The target was a DUF3828 domain-containing protein from Alphaproteobacteria.

Target sequence: MTIACAPLLLMPLAAHAAGPETPEAFGQLFCKASVAGDMAEVEANLTPWLAGLIAEARARNAAAERAFPDEKPPLGDGLPWRSWQDYADGCAVGPVTKTADRAGVEIRYSFASSPDANYTDKLVLVPSNDTPSFWQLDDIELIDQTTMRTNLAAALPTSPSN

Starting minibinder sequence: REEEEEEEERRREASPEGEEVRRVIREILREDGVDPSDSRKTLIEVPKKKPKLRFLFTLKELKRLYREVVGE

This is the structural model for those sequences.
Amino acid sequence: MTIACAPLLLMPLAAHAAGPETPEAFGQLFCKASVAGDMAEVEANLTPWLAGLIAEARARNAAAERAFPDEKPPLGDGLPWRSWQDYADGCAVGPVTKTADRAGVEIRYSFASSPDANYTDKLVLVPSNDTPSFWQLDDIELIDQTTMRTNLAAALPTSPSN
Amino acid sequence: REEEEEEEERRREASPEGEEVRRVIREILREDGVDPSDSRKTLIEVPKKKPKLRFLFTLKELKRLYREVVGE
Repeated sequence: MTIACAPLLLMPLAAHAAGPETPEAFGQLFCKASVAGDMAEVEANLTPWLAGLIAEARARNAAAERAFPDEKPPLGDGLPWRSWQDYADGCAVGPVTKTADRAGVEIRYSFASSPDANYTDKLVLVPSNDTPSFWQLDDIELIDQTTMRTNLAAALPTSPSN
Repeated sequence: REEEEEEEERRREASPEGEEVRRVIREILREDGVDPSDSRKTLIEVPKKKPKLRFLFTLKELKRLYREVVGE
């Protein structure tokens, strides 16, 4: 007679859309979103800090657009996901640099009819506090040595900083 | 539509922000050692001087404004 053990409830892994488990997997997700022009899956994998900053920036951009509908709002039609607003034809994951709790992922954009427009940005990734096997986007480093965070702050000053 | 997009592009380029892009490009082109045939190097410097201009214009629009300034 086998002793009855409480069976572990093995739930099927129906949530196959678990977060990206490597910096390289995040890079592929980011490239796919960038070429498709739909950043929703990237936005599901942000650090709370970056997600909060983006939410604030969007709210202020929308308020500016409503207050001054005849003027271009400060962020225009989007967020600074990349150095140039134009959609690239291709996107490739480049070298990954990794420390104990941070990774950098090169994102290499290509323009088939205009290769001189090709450029590389760099993602800044951090492990999730809630699920440390998953990586989250914390910032993006642009070709001019500015970042997504600094560009959001510069475009939307709430008040003069001292 | 395509006509609406072209009109919006013309409006943006004629706006005060578009004039600021032209002014900034002229400033960069006056610097020593700048090659006016190398638009990419000049256009990378535009958002360094005025960060919000990156968000308001595509690279395509910036290249058009650049060509206008160089043709002066």

None of these binders was made or assayed, and all structures and outcomes are computed predictions.

Predicted affinity with glutamine in place of the binder's Arg54 and methionine in place of Leu62 turned out far lower. Arg54 had formed a salt bridge with the target's Asp144, packed against Leu142, and hydrogen-bonded to Thr146, Asn151 and the Ser83 backbone. Leu62 had rested on the target's Trp84. The candidate could not be placed reliably, plausibly because glutamine lacks arginine's charge and reach, although methionine may have contributed.

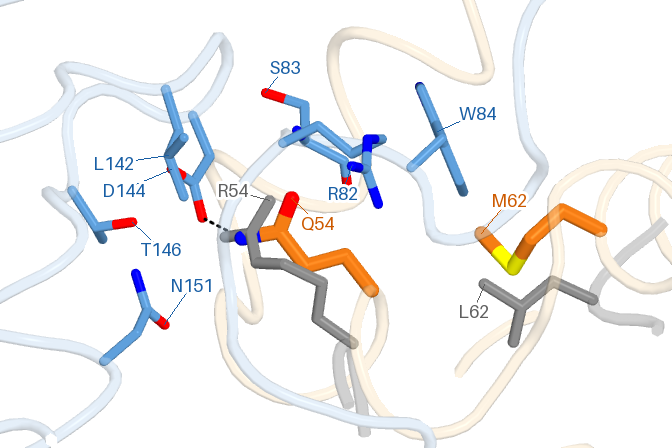
Glutamine in place of Arg54 and methionine in place of Leu62 near target Trp84, Asp144 and Asn151, with old side chains gray, new ones orange and target residues blue. Dashes in these pictures mark polar contacts in a single prediction; the text counts only contacts that most of the models share.

The variant with glutamine in place of Arg54 and glycine in place of Phe55 was predicted to bind much worse. Phe55 had lain against the target's Leu75, Pro80, Asn151 and Ala155. Glycine offers no side chain to this largely nonpolar patch and favors helices poorly, so either mutation could explain why no dependable binding mode emerged.

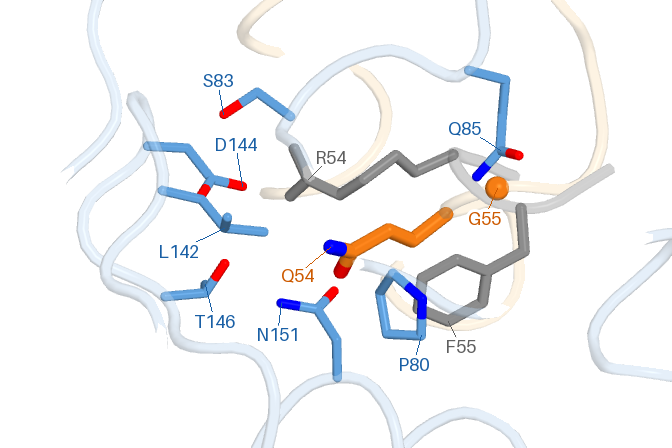
Glutamine in place of Arg54 and glycine in place of Phe55, overlaid on the earlier pose near target Pro80, Asp144 and Asn151.

With alanine in place of Pro47 and tyrosine in place of Arg54, the modelled association seemed to deteriorate sharply, and the binder's position became uncertain. Pro47 had packed against the target's Trp84, to which alanine offers less surface. Tyrosine is long enough to be a partial stand-in for arginine, but cannot supply a positive charge to the target's Asp144.

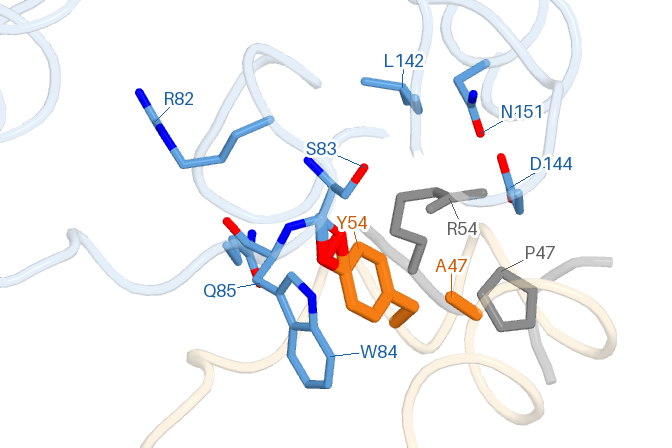
Tyrosine in place of Arg54 and alanine in place of Pro47, near target Trp84, Leu142 and Asp144.

Introduced into the baseline, still the starting design, tyrosine in place of both Phe55 and Lys60 greatly loosened predicted binding. No reliable complex resulted. Lys60 had bonded to the target's Asp86 through its backbone, which tyrosine could in principle also do. The added hydroxyl at position 55 may have suited the nonpolar patch poorly, though the effects were not separated.

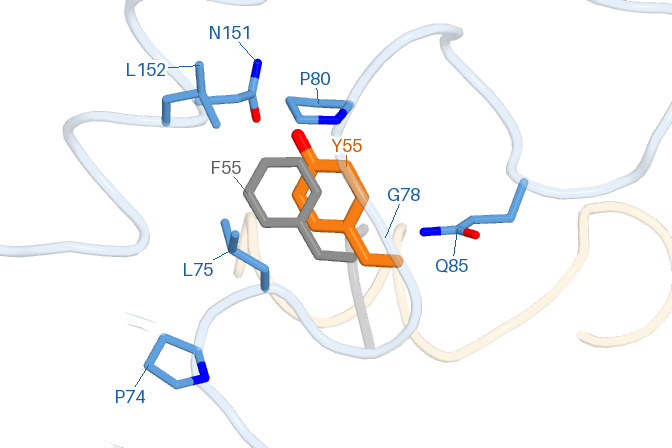
Tyrosine in place of Phe55, near target Leu75, Pro80 and Asn151.

As for lysine in place of Arg12 and leucine in place of Thr58, computed binding suffered heavily, with no settled placement. Arg12 had made no persistent target contact, while Thr58, in a binder loop, had leaned on the target's Asp86. A larger, nonpolar residue may have fitted badly beside that carboxylate, but the contacts did not establish a cause.

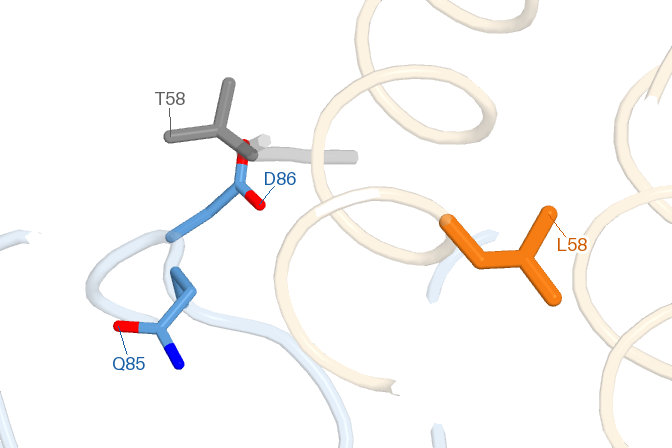
Leucine in place of Thr58, overlaid on the earlier pose near target Gln85 and Asp86.

Expected affinity following tyrosine in place of Phe55 and leucine in place of Lys60 came out lower. The decline was milder than with tyrosine at both sites, suggesting that the side chain at position 60 mattered despite its backbone-mediated contact. The complex was again uncertain, and both candidates had given up phenylalanine as well as a positive charge near the target's Asp86.

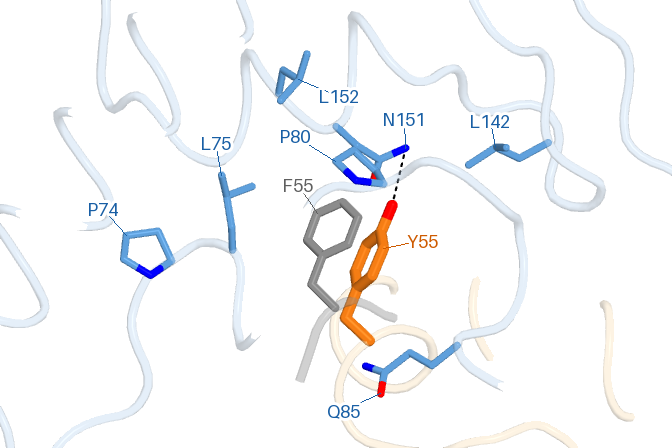
Tyrosine in place of Phe55, near target Pro74, Leu75 and Leu152.

The candidate carrying isoleucine in place of Leu43 and histidine in place of Lys63 bound far worse in the prediction. Leu43 had only grazed the target's Trp84, and Lys63 had brushed Ser114, Asp116 and Ala117. Such light contacts did not explain the loss of a well-defined complex, although mostly neutral histidine would attract the aspartate less than lysine.

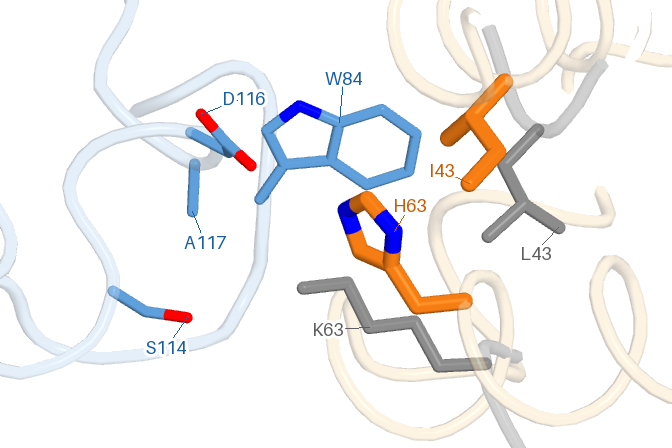
Histidine in place of Lys63 and isoleucine in place of Leu43, near target Trp84 and Asp116.

With isoleucine in place of Phe55 and serine in place of Thr58, the predicted association appeared to weaken greatly, leaving no trustworthy placement. Isoleucine is hydrophobic but lacks the broad ring that had met the target's Leu75 and Pro80. Serine also removed a methyl group from the residue beside the target's Asp86, so lost packing at either site could have been responsible.

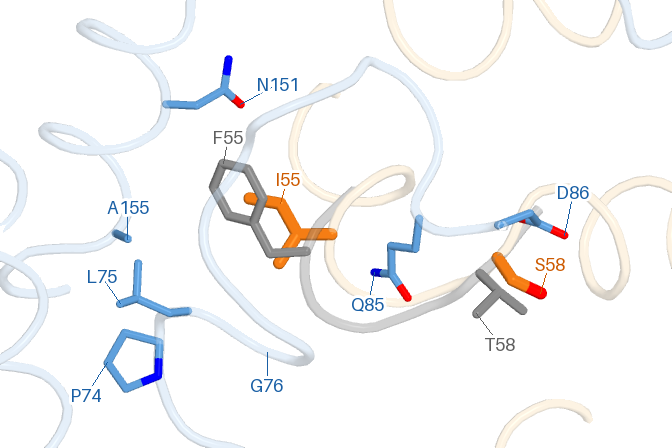
Isoleucine in place of Phe55 and serine in place of Thr58, near target Leu75, Asp86 and Ala155.

Built into the baseline, threonine in place of Ile44 and valine in place of Pro47 tightened predicted binding considerably. Thr44 kept the contact with the target's Ile143 and added one with Asp144, a reasonable neighbor for a small polar residue. Val47 still packed against the target's Trp84, and removing a proline may have steadied the binder's helix. Elsewhere, the Phe55 backbone gained a hydrogen bond to the target's Gln85, while Arg54 lost its packing on Leu142. Both mutations passed into the new baseline.

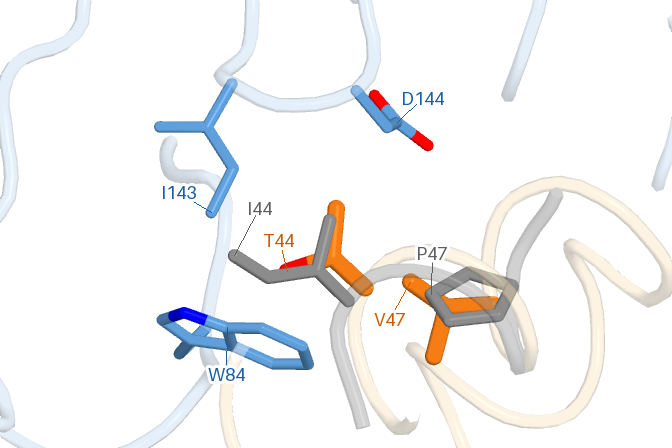
Threonine in place of Ile44 and valine in place of Pro47, near target Trp84, Ile143 and Asp144.

In the case of phenylalanine in place of Leu62 and arginine in place of Lys63, modelled binding improved. Phe62 remained against the target's Trp84, presumably offering it a broader surface. Lys63 had by now formed a salt bridge with the target's Asp116, which arginine preserved while its guanidinium could also reach Ser114, where a hydrogen bond appeared. Val47 picked up the target's Asp144, and the bond from Phe55 to Gln85 disappeared. The pair was carried forward.

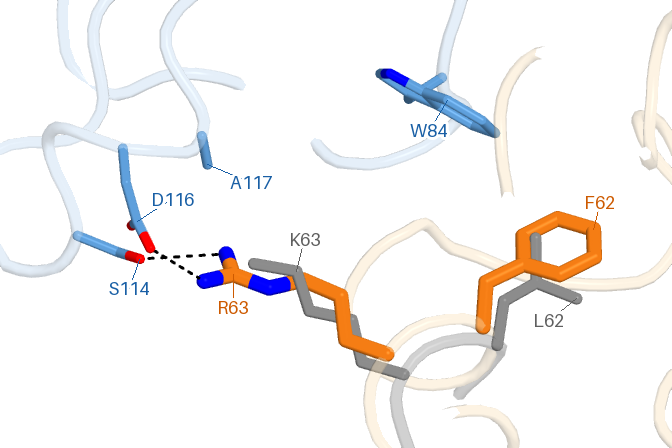
Arginine in place of Lys63 and phenylalanine in place of Leu62, near target Trp84, Ser114 and Asp116.

Computed affinity with lysine in place of Arg40 and glutamine in place of Glu61 proved higher. Lys40 retained arginine's hydrogen bonds to the backbone of the target's Asp116 and Asn118, and additionally packed against Ala117. Position 61 had no lasting contact before or after, although removing its charge may have eased the approach to an acidic surface. The backbones of the binder's Phe55 and Phe57 also gained bonds to the target's Gln85. This candidate became the baseline.

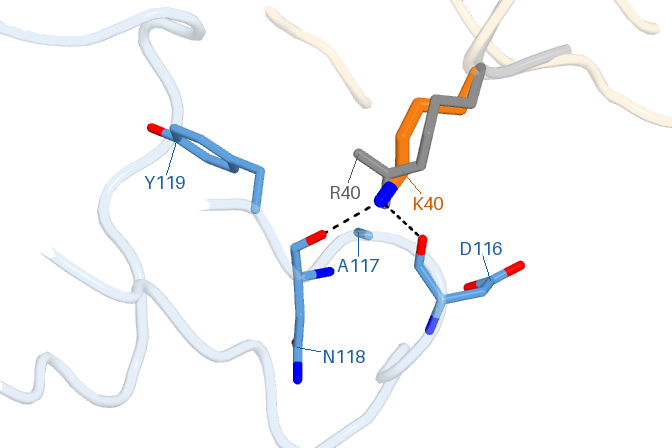
Lysine in place of Arg40, near target Asp116, Ala117 and Asn118.

The variant with glutamate in place of Arg30 and alanine in place of Lys48 was expected to bind about as well. Neither residue at position 30 engaged the target steadily. Ala48 kept the packing against the target's Asp144 but lost lysine's hydrogen bond to Gln145, which therefore seemed dispensable. The baseline was left unchanged.

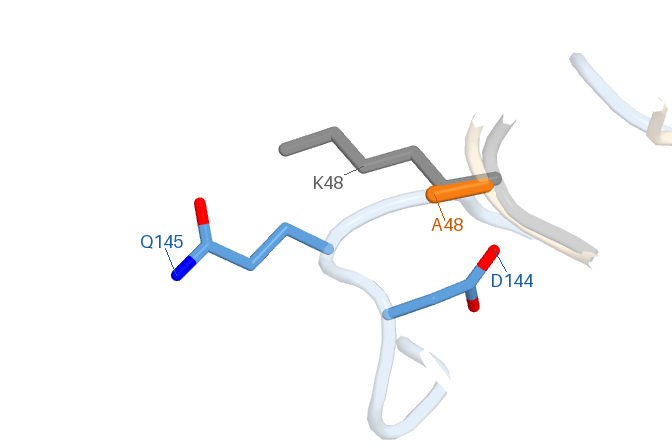
Alanine in place of Lys48, near target Asp144 and Gln145.

With glutamate in place of both Pro51 and Phe55, the computed association seemed to worsen severely, and the binder found no definite position. Pro51 had packed against the target's Ala154, next to the patch covered by Phe55. Carboxylates would probably be costly to bury against these mostly nonpolar residues.

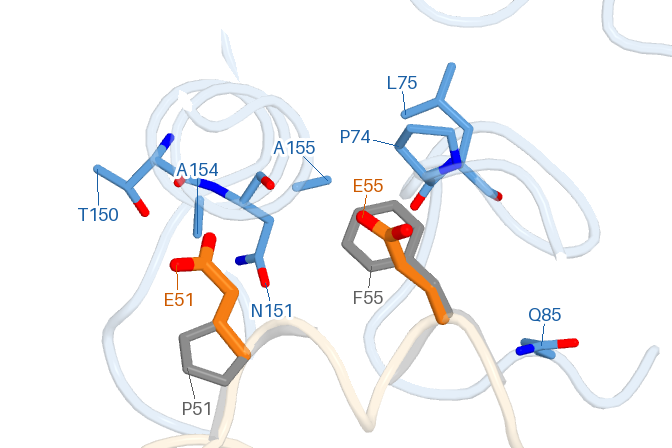
Glutamate in place of Phe55 and Pro51, overlaid on the earlier pose near target Leu75, Ala154 and Ala155.

Placed in the baseline, asparagine in place of Arg54 and glutamate in place of Arg63 substantially loosened predicted binding, with no credible complex remaining. The arginines had formed salt bridges with the target's Asp144 and Asp116, respectively. Asparagine is neutral and was probably too short to span Arg54's hydrogen-bond partners, while glutamate would be expected to repel Asp116.

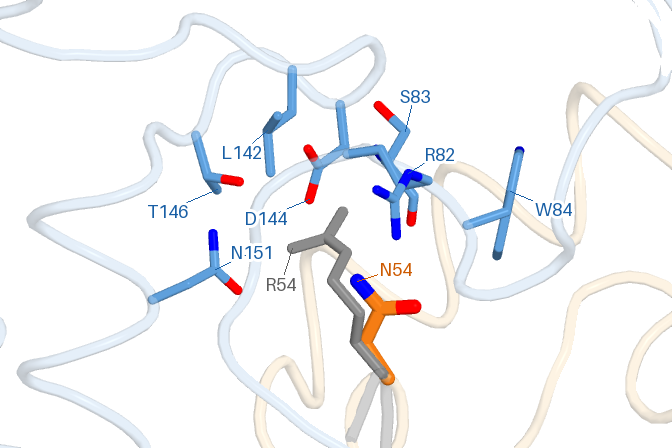
Asparagine in place of Arg54, overlaid on the earlier pose near target Ser83, Asp144 and Asn151.

As to alanine in place of Val47 and isoleucine in place of Phe55, predicted binding suffered greatly. Val47 had touched the target's Trp84 and Asp144, and Phe55 had supplemented its ring contacts with backbone bonds to Asp77 and Gln85. Both replacements reduced nonpolar bulk, which may explain why the binder again lacked a reliable placement.

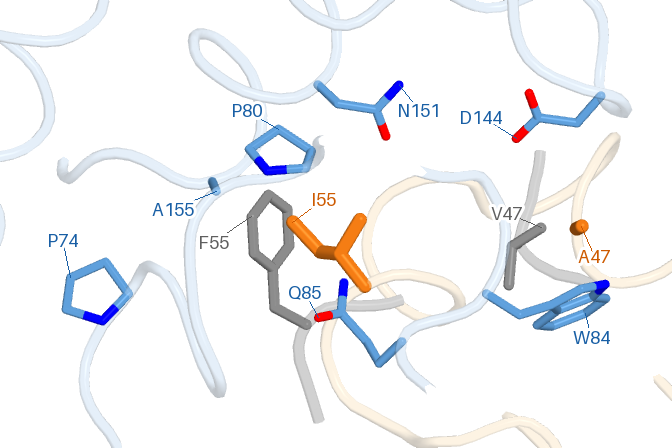
Isoleucine in place of Phe55 and alanine in place of Val47, near target Pro80, Trp84 and Asp144.

Modelled affinity following valine in place of Phe62 and phenylalanine in place of Arg63 turned out much lower. Val62 still met the target's Trp84, but Phe63 merely packed against Ser114, forfeiting both the hydrogen bond and the salt bridge to Asp116. Lys40 also lost its bonds to the target's backbone, and Thr44 its contact with Asp144. New packing by Val47 on the target's Ile143 and Leu59 on Phe111 apparently could not compensate.

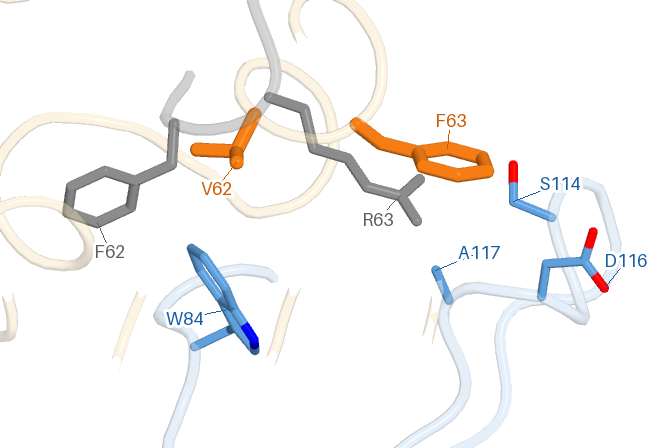
Phenylalanine in place of Arg63 and valine in place of Phe62, near target Trp84, Ser114 and Asp116.

The best design overall combined Lys40, Thr44, Val47, Gln61, Phe62 and Arg63, and was predicted to bind far better than the starting binder.

Final sequence: REEEEEEEERRREASPEGEEVRRVIREILREDGVDPSDSKKTLTEVVKKKPKLRFLFTLKQFRRLYREVVGE

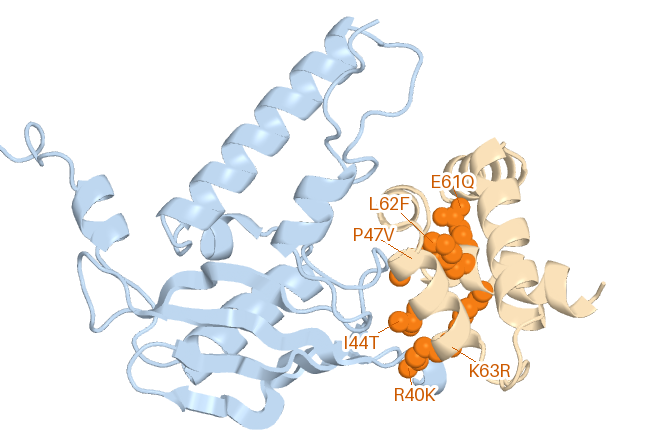
The final complex, with the target pale blue, the binder pale orange and side chains that differ from the start as orange spheres.

Because every candidate carried paired mutations, preferences at single positions remain inferences. The predictions favored arginine at binder position 54, joining the target's Asp144 to a web of hydrogen bonds, and phenylalanine at 55, covering Leu75, Pro80 and Ala155. Every candidate that replaced either fared worse. Around the target's Trp84, they favored nonpolar side chains: valine at 47, leucine at 59 and phenylalanine at 62. The target's loop around Asp116 was best served by positive residues, lysine at 40 and arginine at 63. Threonine at 44 suited the target's Ile143 and Asp144, while Thr58 and Lys60 were best retained beside Asp86. Positions 30 and 48 appeared tolerant. The predictions disfavored losing the positive charge at 54 or 63, introducing carboxylates at 51 and 55, and shrinking the side chains that face Trp84.